# Redesigning a nanobody interface against a Fulvivirga thioesterase

## The starting design and how it sits

The target was a thioesterase from Fulvivirga, possibly one domain of a longer protein. The binder was a nanobody of 114 residues, and both chains are numbered sequentially from their first residue. Every structure and every outcome described here was computed by a structure prediction model; none has been tested in the laboratory.

Target sequence: MKQFITRFEVKWSDVDPNMHLRHTVYLDYADQARIRFFDRNGLAFRRLQELGVGPIIFGTQTNYLREIMLTEKLSMDCHLVELSPDGRKWHIRHNVYKEDGTLAAELNYRGAWLDLQARKIVAPPEEVTRVMNLMGKESIEI

Starting nanobody: DVQLQESGGGLVQAGGSLRLSCAASGSVDDLVIMGWWRQAPGKEREFVARIMNGGDILLADSVKGRFTISIDSAENTLALQMNRLKPEDTAVYYCFASSNGDYWGQGTQVTVSS

Here is the predicted structure of the unmutated complex.
Amino acid sequence: MKQFITRFEVKWSDVDPNMHLRHTVYLDYADQARIRFFDRNGLAFRRLQELGVGPIIFGTQTNYLREIMLTEKLSMDCHLVELSPDGRKWHIRHNVYKEDGTLAAELNYRGAWLDLQARKIVAPPEEVTRVMNLMGKESIEI
Amino acid sequence: DVQLQESGGGLVQAGGSLRLSCAASGSVDDLVIMGWWRQAPGKEREFVARIMNGGDILLADSVKGRFTISIDSAENTLALQMNRLKPEDTAVYYCFASSNGDYWGQGTQVTVSS
Repeated sequence: MKQFITRFEVKWSDVDPNMHLRHTVYLDYADQARIRFFDRNGLAFRRLQELGVGPIIFGTQTNYLREIMLTEKLSMDCHLVELSPDGRKWHIRHNVYKEDGTLAAELNYRGAWLDLQARKIVAPPEEVTRVMNLMGKESIEI
Repeated sequence: DVQLQESGGGLVQAGGSLRLSCAASGSVDDLVIMGWWRQAPGKEREFVARIMNGGDILLADSVKGRFTISIDSAENTLALQMNRLKPEDTAVYYCFASSNGDYWGQGTQVTVSS
């Protein structure tokens, strides 16, 4: 088992009045999981700004399968499902696991890379495409 | 799809030990979590233990200090070592795995006599 995992503890502010994780918070956790992956692989937010590119999301699709409760520790993976040949369009999936290991949600993100200055969808620099292809794998640097 | 096959269940006296095994086959490279749940007669299925990618282990409070979970990633085999067994540990034990879906074994009976 070699998937990239980000862990979260559900906070008081993350739940609705029934003490269930609010549906919008799943998206916030997914954003953090992707940011953590990029940061761990040399593409922190500052580096993306220097490269002049940023991700843009065209659509999301989420299936909510099981409730997640206040104070529960959950885990989220990060998978590259598909990357276009030039790397400009991507499909990333996050599975969300309850503390007991059962699948709680599936989040699918479809997006592209935007040239921040030209404001056009572009093939990103090779540095970015290389990191995208590591998604869901351990990195080893020398 | 992932297929799970449990083994090692049986009858044991209170205070005794059993080791359960679960072999996983099929699309096993995508697995993130493996674990054990149990169901006693007339009760709901309850969590026992799970192990995640990176070796993160969680045990139910009722089995902490008595049960140990481990995985052989090369063989895709999950084990549950059960020590100091009590009559209340009597249940059908189910192997469990999760990735882009939840997968369950058929179950193995564990009976602890007093």

In the starting model, all three CDR loops and part of the framework faced the target. From CDR1, V32 and I33 lay against the target's Y97, and I33 also met G101. The framework residues W37 and F47 sat by the target's D100, with W37 reaching T102 as well. In CDR2, the R50 side chain hydrogen-bonded to the backbone of E99 but lay close to R7, which carries the same charge. M52 rested on S75, N53 touched M1 and K2 and hydrogen-bonded to the backbone of Q3, D56 formed a salt bridge with R7, and L58 covered E99. In CDR3, F96 lay over G101 and T102, S98 and S99 met Y97, and D102 formed a salt bridge with R66. Each round below changed one or more binder residues and compared the result with the parent, the best design so far.

## I33→V

The first round shortened a CDR1 side chain, I33→V. In the parent, I33 lay against Y97 and G101 of the target. Predicted affinity rose, and V33 was carried forward. The new valine kept both contacts, while M52 of the binder now also reached Y97. A slightly smaller nonpolar side chain probably still suits the aromatic face of Y97 and leaves its neighbors a little more room.

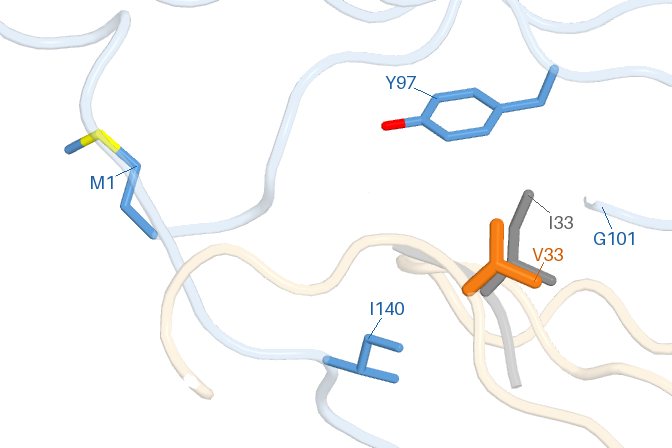
I33→V in close-up, with the old side chain in gray, the new one in orange and target residues M1, Y97, G101 and I140 in blue. In every panel, a dashed line is a polar contact in that particular model; the description keeps to bonds found in a majority of the models.

## N53→G

The next change, N53→G, removed a CDR2 side chain altogether. In the parent, N53 rested against Q3 near the target's N-terminus. The modelled interface improved, and G53 joined V33 in the parent. Glycine itself made only glancing contact with M1, K2, Q3, I5 and R7, but contacts appeared around it: the L31 backbone hydrogen-bonded to the backbone of K2, V32 met D77, and framework residue I71 met M1. Losing the side chain's bulk may have let these neighbors approach the target more closely.

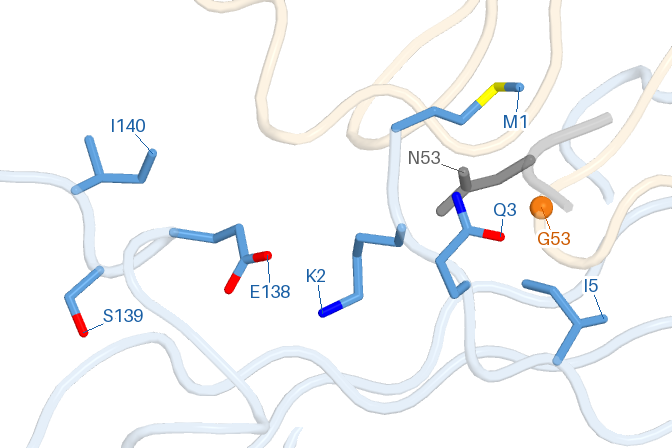
N53→G in close-up, with target residues M1, K2, Q3, I5, E138, S139 and I140.

## G54→V with D56→R

Two CDR2 positions changed together in this round, G54→V and D56→R. The backbone of G54 had hydrogen-bonded to Q3, and D56 had held its salt bridge with R7. The variant scored far below the parent, which stayed as it was, and the model gave no reliable placement from which new contacts could be read. Arginine at 56 would set a positive charge against the positive R7, a likely contributor, but the pair was never separated, so V54 may share the blame.

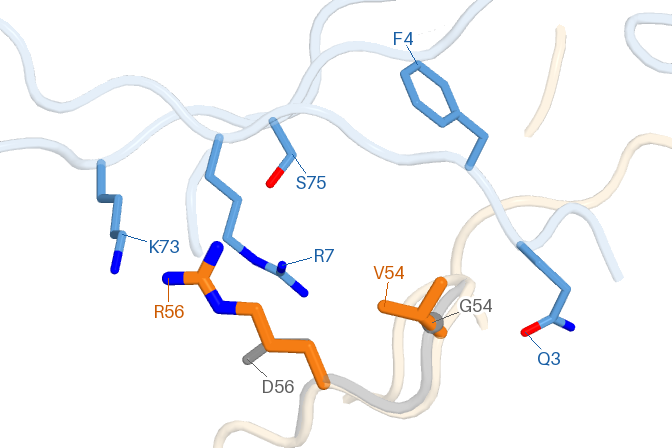
G54→V and D56→R, with the variant laid onto the earlier design's pose and target residues Q3, F4, R7, K73 and S75.

## R50→F with G54→L and S99→A

This round combined R50→F and G54→L in CDR2 with S99→A in CDR3. R50 had hydrogen-bonded through its side chain to the backbone of E99, the G54 backbone had bonded to Q3, and the S99 backbone had bonded to N95 and Y97. The predicted effect was strongly negative, and the parent was kept. The nanobody was modelled in a different place on the target, with F50 against R119, L54 against I57, F58 and G59, and the A99 backbone hydrogen-bonded to R88. Two added nonpolar side chains may have favored another surface, though the three changes cannot be told apart.

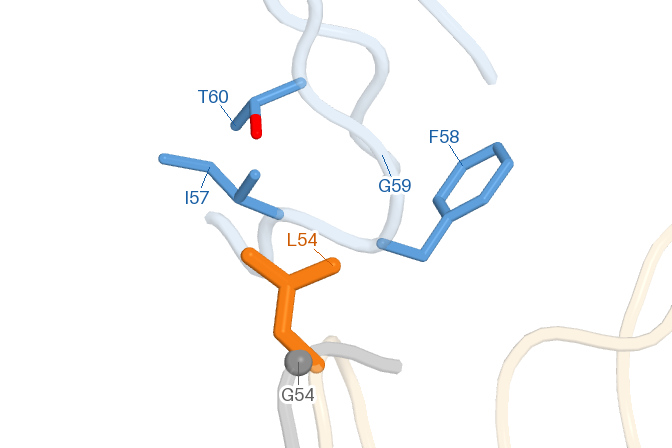
G54→L, with the old binder laid onto the new pose and target residues I57, F58, G59 and T60.

## S98→W

Here a small CDR3 residue was exchanged for the largest one, S98→W. In the parent, S98 sat directly against Y97 of the target. Predicted affinity fell sharply, the change was dropped, and no dependable pose emerged. The likeliest reason is size: a side chain that already touches the target leaves little space for an indole.

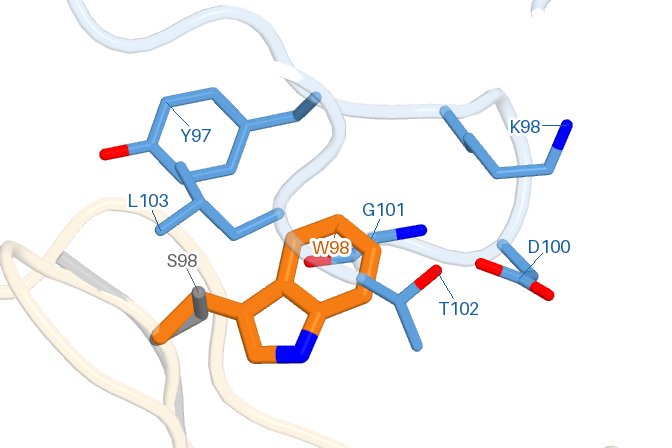
S98→W, with the variant laid onto the earlier design's pose and target residues Y97, K98, D100, G101, T102 and L103.

## S98→A with D102→E

CDR3 was altered at two positions, S98→A and D102→E. S98 still sat against Y97, while D102 paired with R66, touched T102 and hydrogen-bonded through its side chain to the backbone of L103. This variant scored above the parent, and both changes were kept. A98 held its place on Y97. E102 preserved the salt bridge and the bond to L103, and now lay against L103 as well. R50 gained contact with D100, although the backbone bonds from L31 to K2 and from S99 to Y97 disappeared. The longer acid probably reaches R66 and L103 at once, but how much each change gave is unknown.

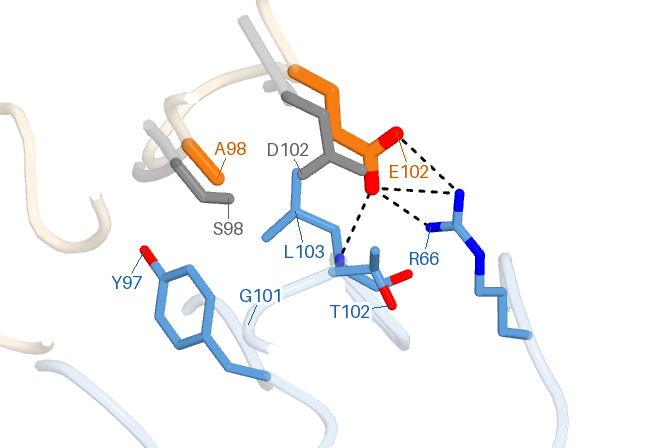
S98→A and D102→E in close-up, with target residues R66, Y97, G101, T102 and L103.

## M34→V with R50→T and M52→Y

Three changes came together: M34→V in CDR1, and R50→T and M52→Y in CDR2. M34 had no steady contact with the target, R50 bonded to the backbone of E99 and lay against D100, and M52 covered I5 and S75. The modelled interface deteriorated badly, without a trustworthy pose, and the parent stood. Threonine is too short and uncharged to replace arginine, which may account for some of the loss, but the trio leaves the cause open.

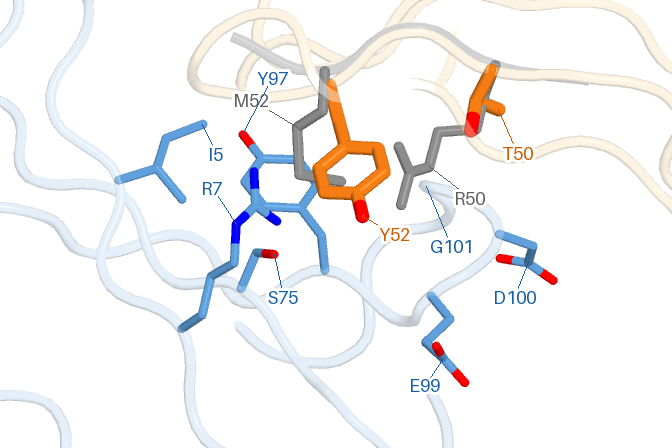
R50→T and M52→Y, with the variant laid onto the earlier design's pose and target residues I5, R7, S75, Y97, E99, D100 and G101.

## L58→E

L58→E placed an acid at the edge of CDR2, where the parent's leucine had lain against E99 of the target. Predicted affinity dropped far below the parent's, the model could not settle on a pose, and L58 was retained. The probable cause is charge: a glutamate here would face E99, with D100 next to it, and like charges repel.

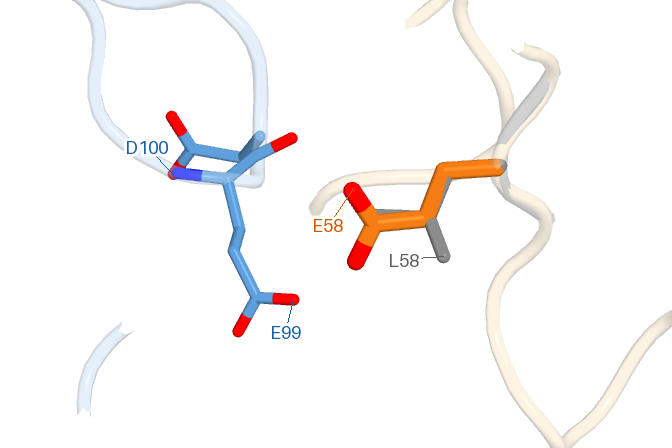
L58→E, with the variant laid onto the earlier design's pose and target residues E99 and D100.

## S99→P

In CDR3, S99→P replaced a residue whose backbone had hydrogen-bonded to N95. The prediction hardly moved, and the parent kept its serine. P99 lay against N95, Y97 and L103, and A98 also reached L103, but neighboring N100 lost its contact with R93 and its hydrogen bond to N95. The new nonpolar contacts seem to have roughly paid for the lost polar ones.

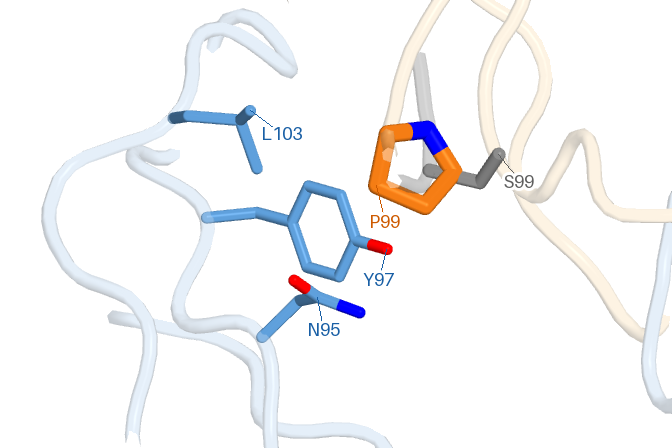
S99→P in close-up, with target residues N95, Y97 and L103.

## D30→L

D30→L swapped a charged CDR1 residue for a nonpolar one. D30 had only brushed Q3, H79 and G136. The variant scored level with the parent, which was left unchanged. L30 touched the same three residues just as lightly, plus S139. With so little contact either way, the side chain's character probably matters little here.

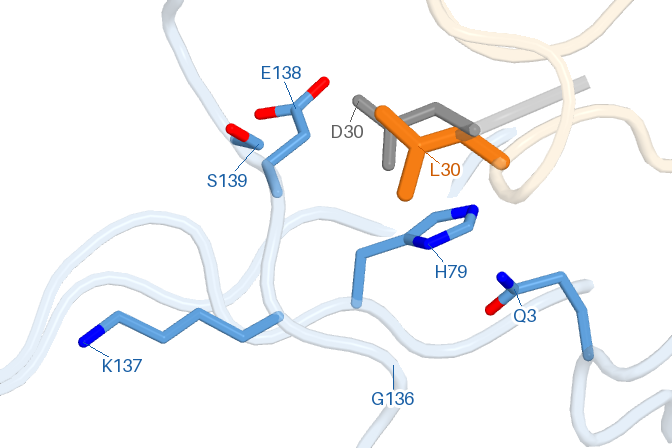
D30→L in close-up, with target residues Q3, H79, G136, K137, E138 and S139.

## R50→K

This round tested one positive residue against another, R50→K. R50 bonded through its side chain to the backbone of E99 and lay against D100. The predicted effect was strongly negative, with no dependable pose, so arginine stayed. Positive charge alone is evidently not enough in the model; arginine's larger head group, able to form more hydrogen bonds, may be what lysine lacks.

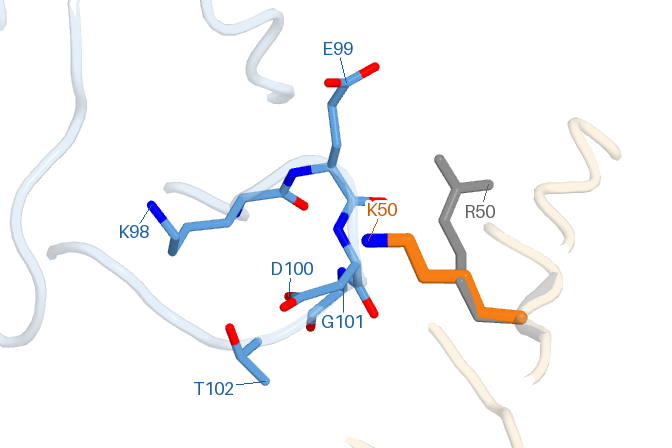
R50→K, with the variant laid onto the earlier design's pose and target residues K98, E99, D100, G101 and T102.

## F96→Y

F96→Y added a hydroxyl to the CDR3 aromatic ring that lay over G101 and T102. Predicted affinity was essentially unchanged, and the parent kept phenylalanine. Y96 held the same two contacts and its side chain hydrogen-bonded to the backbones of G101 and L103. That these bonds brought no gain is not explained by the contacts; the cost of stripping water from the hydroxyl may have offset them.

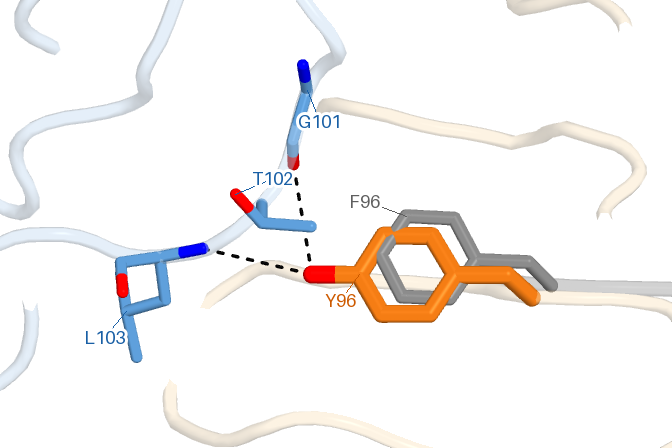
F96→Y in close-up, with target residues G101, T102 and L103.

## M52→I with G55→D and S99→G

Three positions changed at once: M52→I and G55→D in CDR2, and S99→G in CDR3. M52 covered I5 and S75, G55 had no steady contact, and the S99 backbone bonded to N95. The modelled interface improved, and all three changes entered the parent. I52 kept both of its contacts, D55 came lightly near K2, and G99 only grazed N95 and Y97. The backbones of L31 and G53 now hydrogen-bonded to Q3, while N100 lost its bond to N95. D55 may be helped by the opposite charge of K2, but the gain cannot be assigned to any one change.

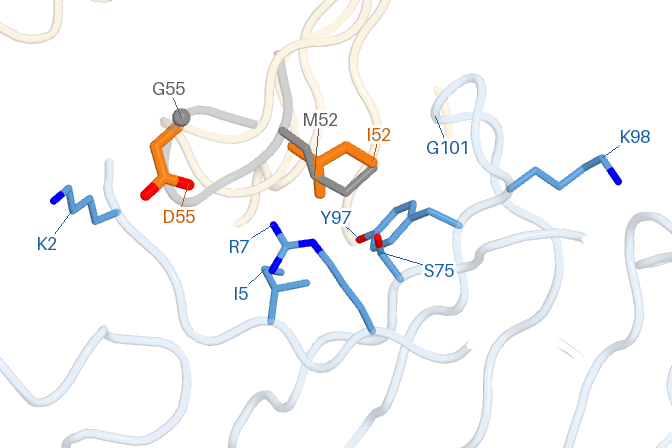
M52→I and G55→D in close-up, with target residues K2, I5, R7, S75, Y97, K98 and G101.

## D29→N

D29→N removed a charge from CDR1 at a residue that only skimmed Q3. The outcome matched the parent's, and D29 remained. N29 had no steady contact with the target, so a negligible effect is what such a peripheral position would suggest.

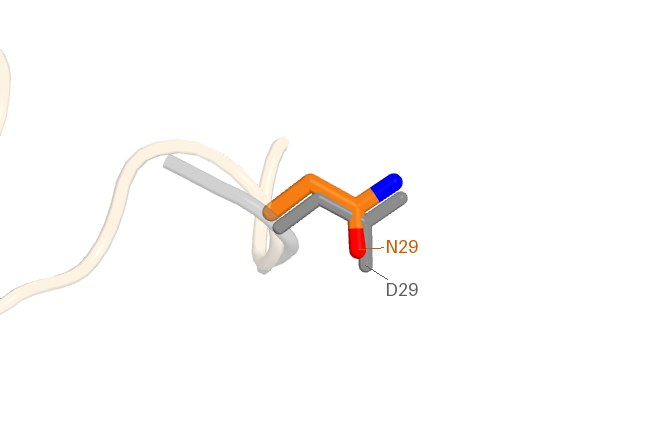
D29→N in close-up, with no target residue near enough to be drawn.

## N100→S

N100→S shortened a CDR3 side chain that hydrogen-bonded to R93 of the target. Predicted affinity held steady, and the parent was not replaced. S100 made only faint contact with R93 and N95, so the lost bond probably contributed little.

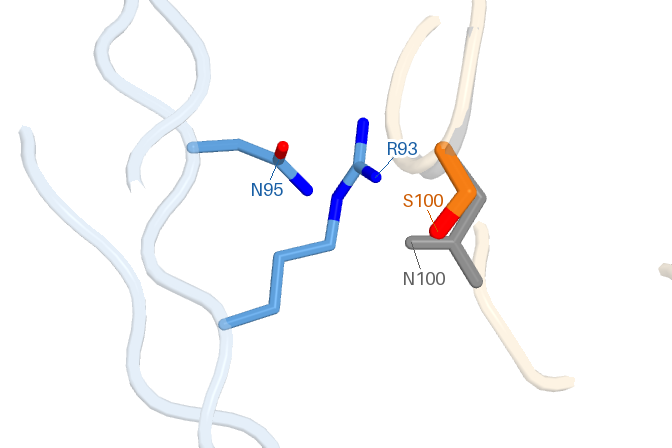
N100→S in close-up, with target residues R93 and N95.

## The final design

The best design was therefore the parent left by the M52→I, G55→D and S99→G round. It also carries I33→V, N53→G, S98→A and D102→E, and its predicted affinity is far above that of the start.

Final nanobody: DVQLQESGGGLVQAGGSLRLSCAASGSVDDLVVMGWWRQAPGKEREFVARIIGGDDILLADSVKGRFTISIDSAENTLALQMNRLKPEDTAVYYCFAAGNGEYWGQGTQVTVSS

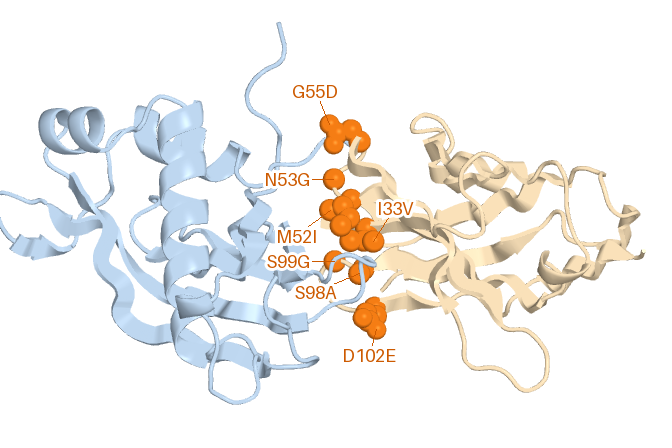
The whole final complex, with the target in pale blue, the binder in pale orange and the side chains that differ from the start as orange spheres.

## What this target wants from a binder

The predictions favor a binder that matches charge at a few fixed points and stays compact between them. Position 50 wants arginine, at the backbone of E99 and beside D100: lysine alone was far worse, and the groups containing phenylalanine or threonine failed too. Position 102 wants an acid for R66; both aspartate and glutamate made that salt bridge. An acid at 56 pairs with R7, and arginine there is best avoided, though it was tried only alongside G54→V. Position 58 should stay nonpolar, because an acid beside E99 was strongly disfavored.

Around Y97 and G101, small side chains do well. Valine serves at 33, and at 98 serine and alanine both fit where tryptophan did not. Position 96 needs an aromatic ring, with phenylalanine and tyrosine equally good. Glycine is favored at 53, beside the target's N-terminus. It is also the safer choice at 54, although both larger residues there were tested only in company. At 52, methionine and isoleucine both cover I5 and S75, while tyrosine appeared only in a failed group.

Positions 29, 30 and 100 tolerated their single changes and offer freedom for other aims. Position 99 accepted proline, and glycine within a successful group. W37 and F47 touch D100 but were never varied, so their importance remains untested.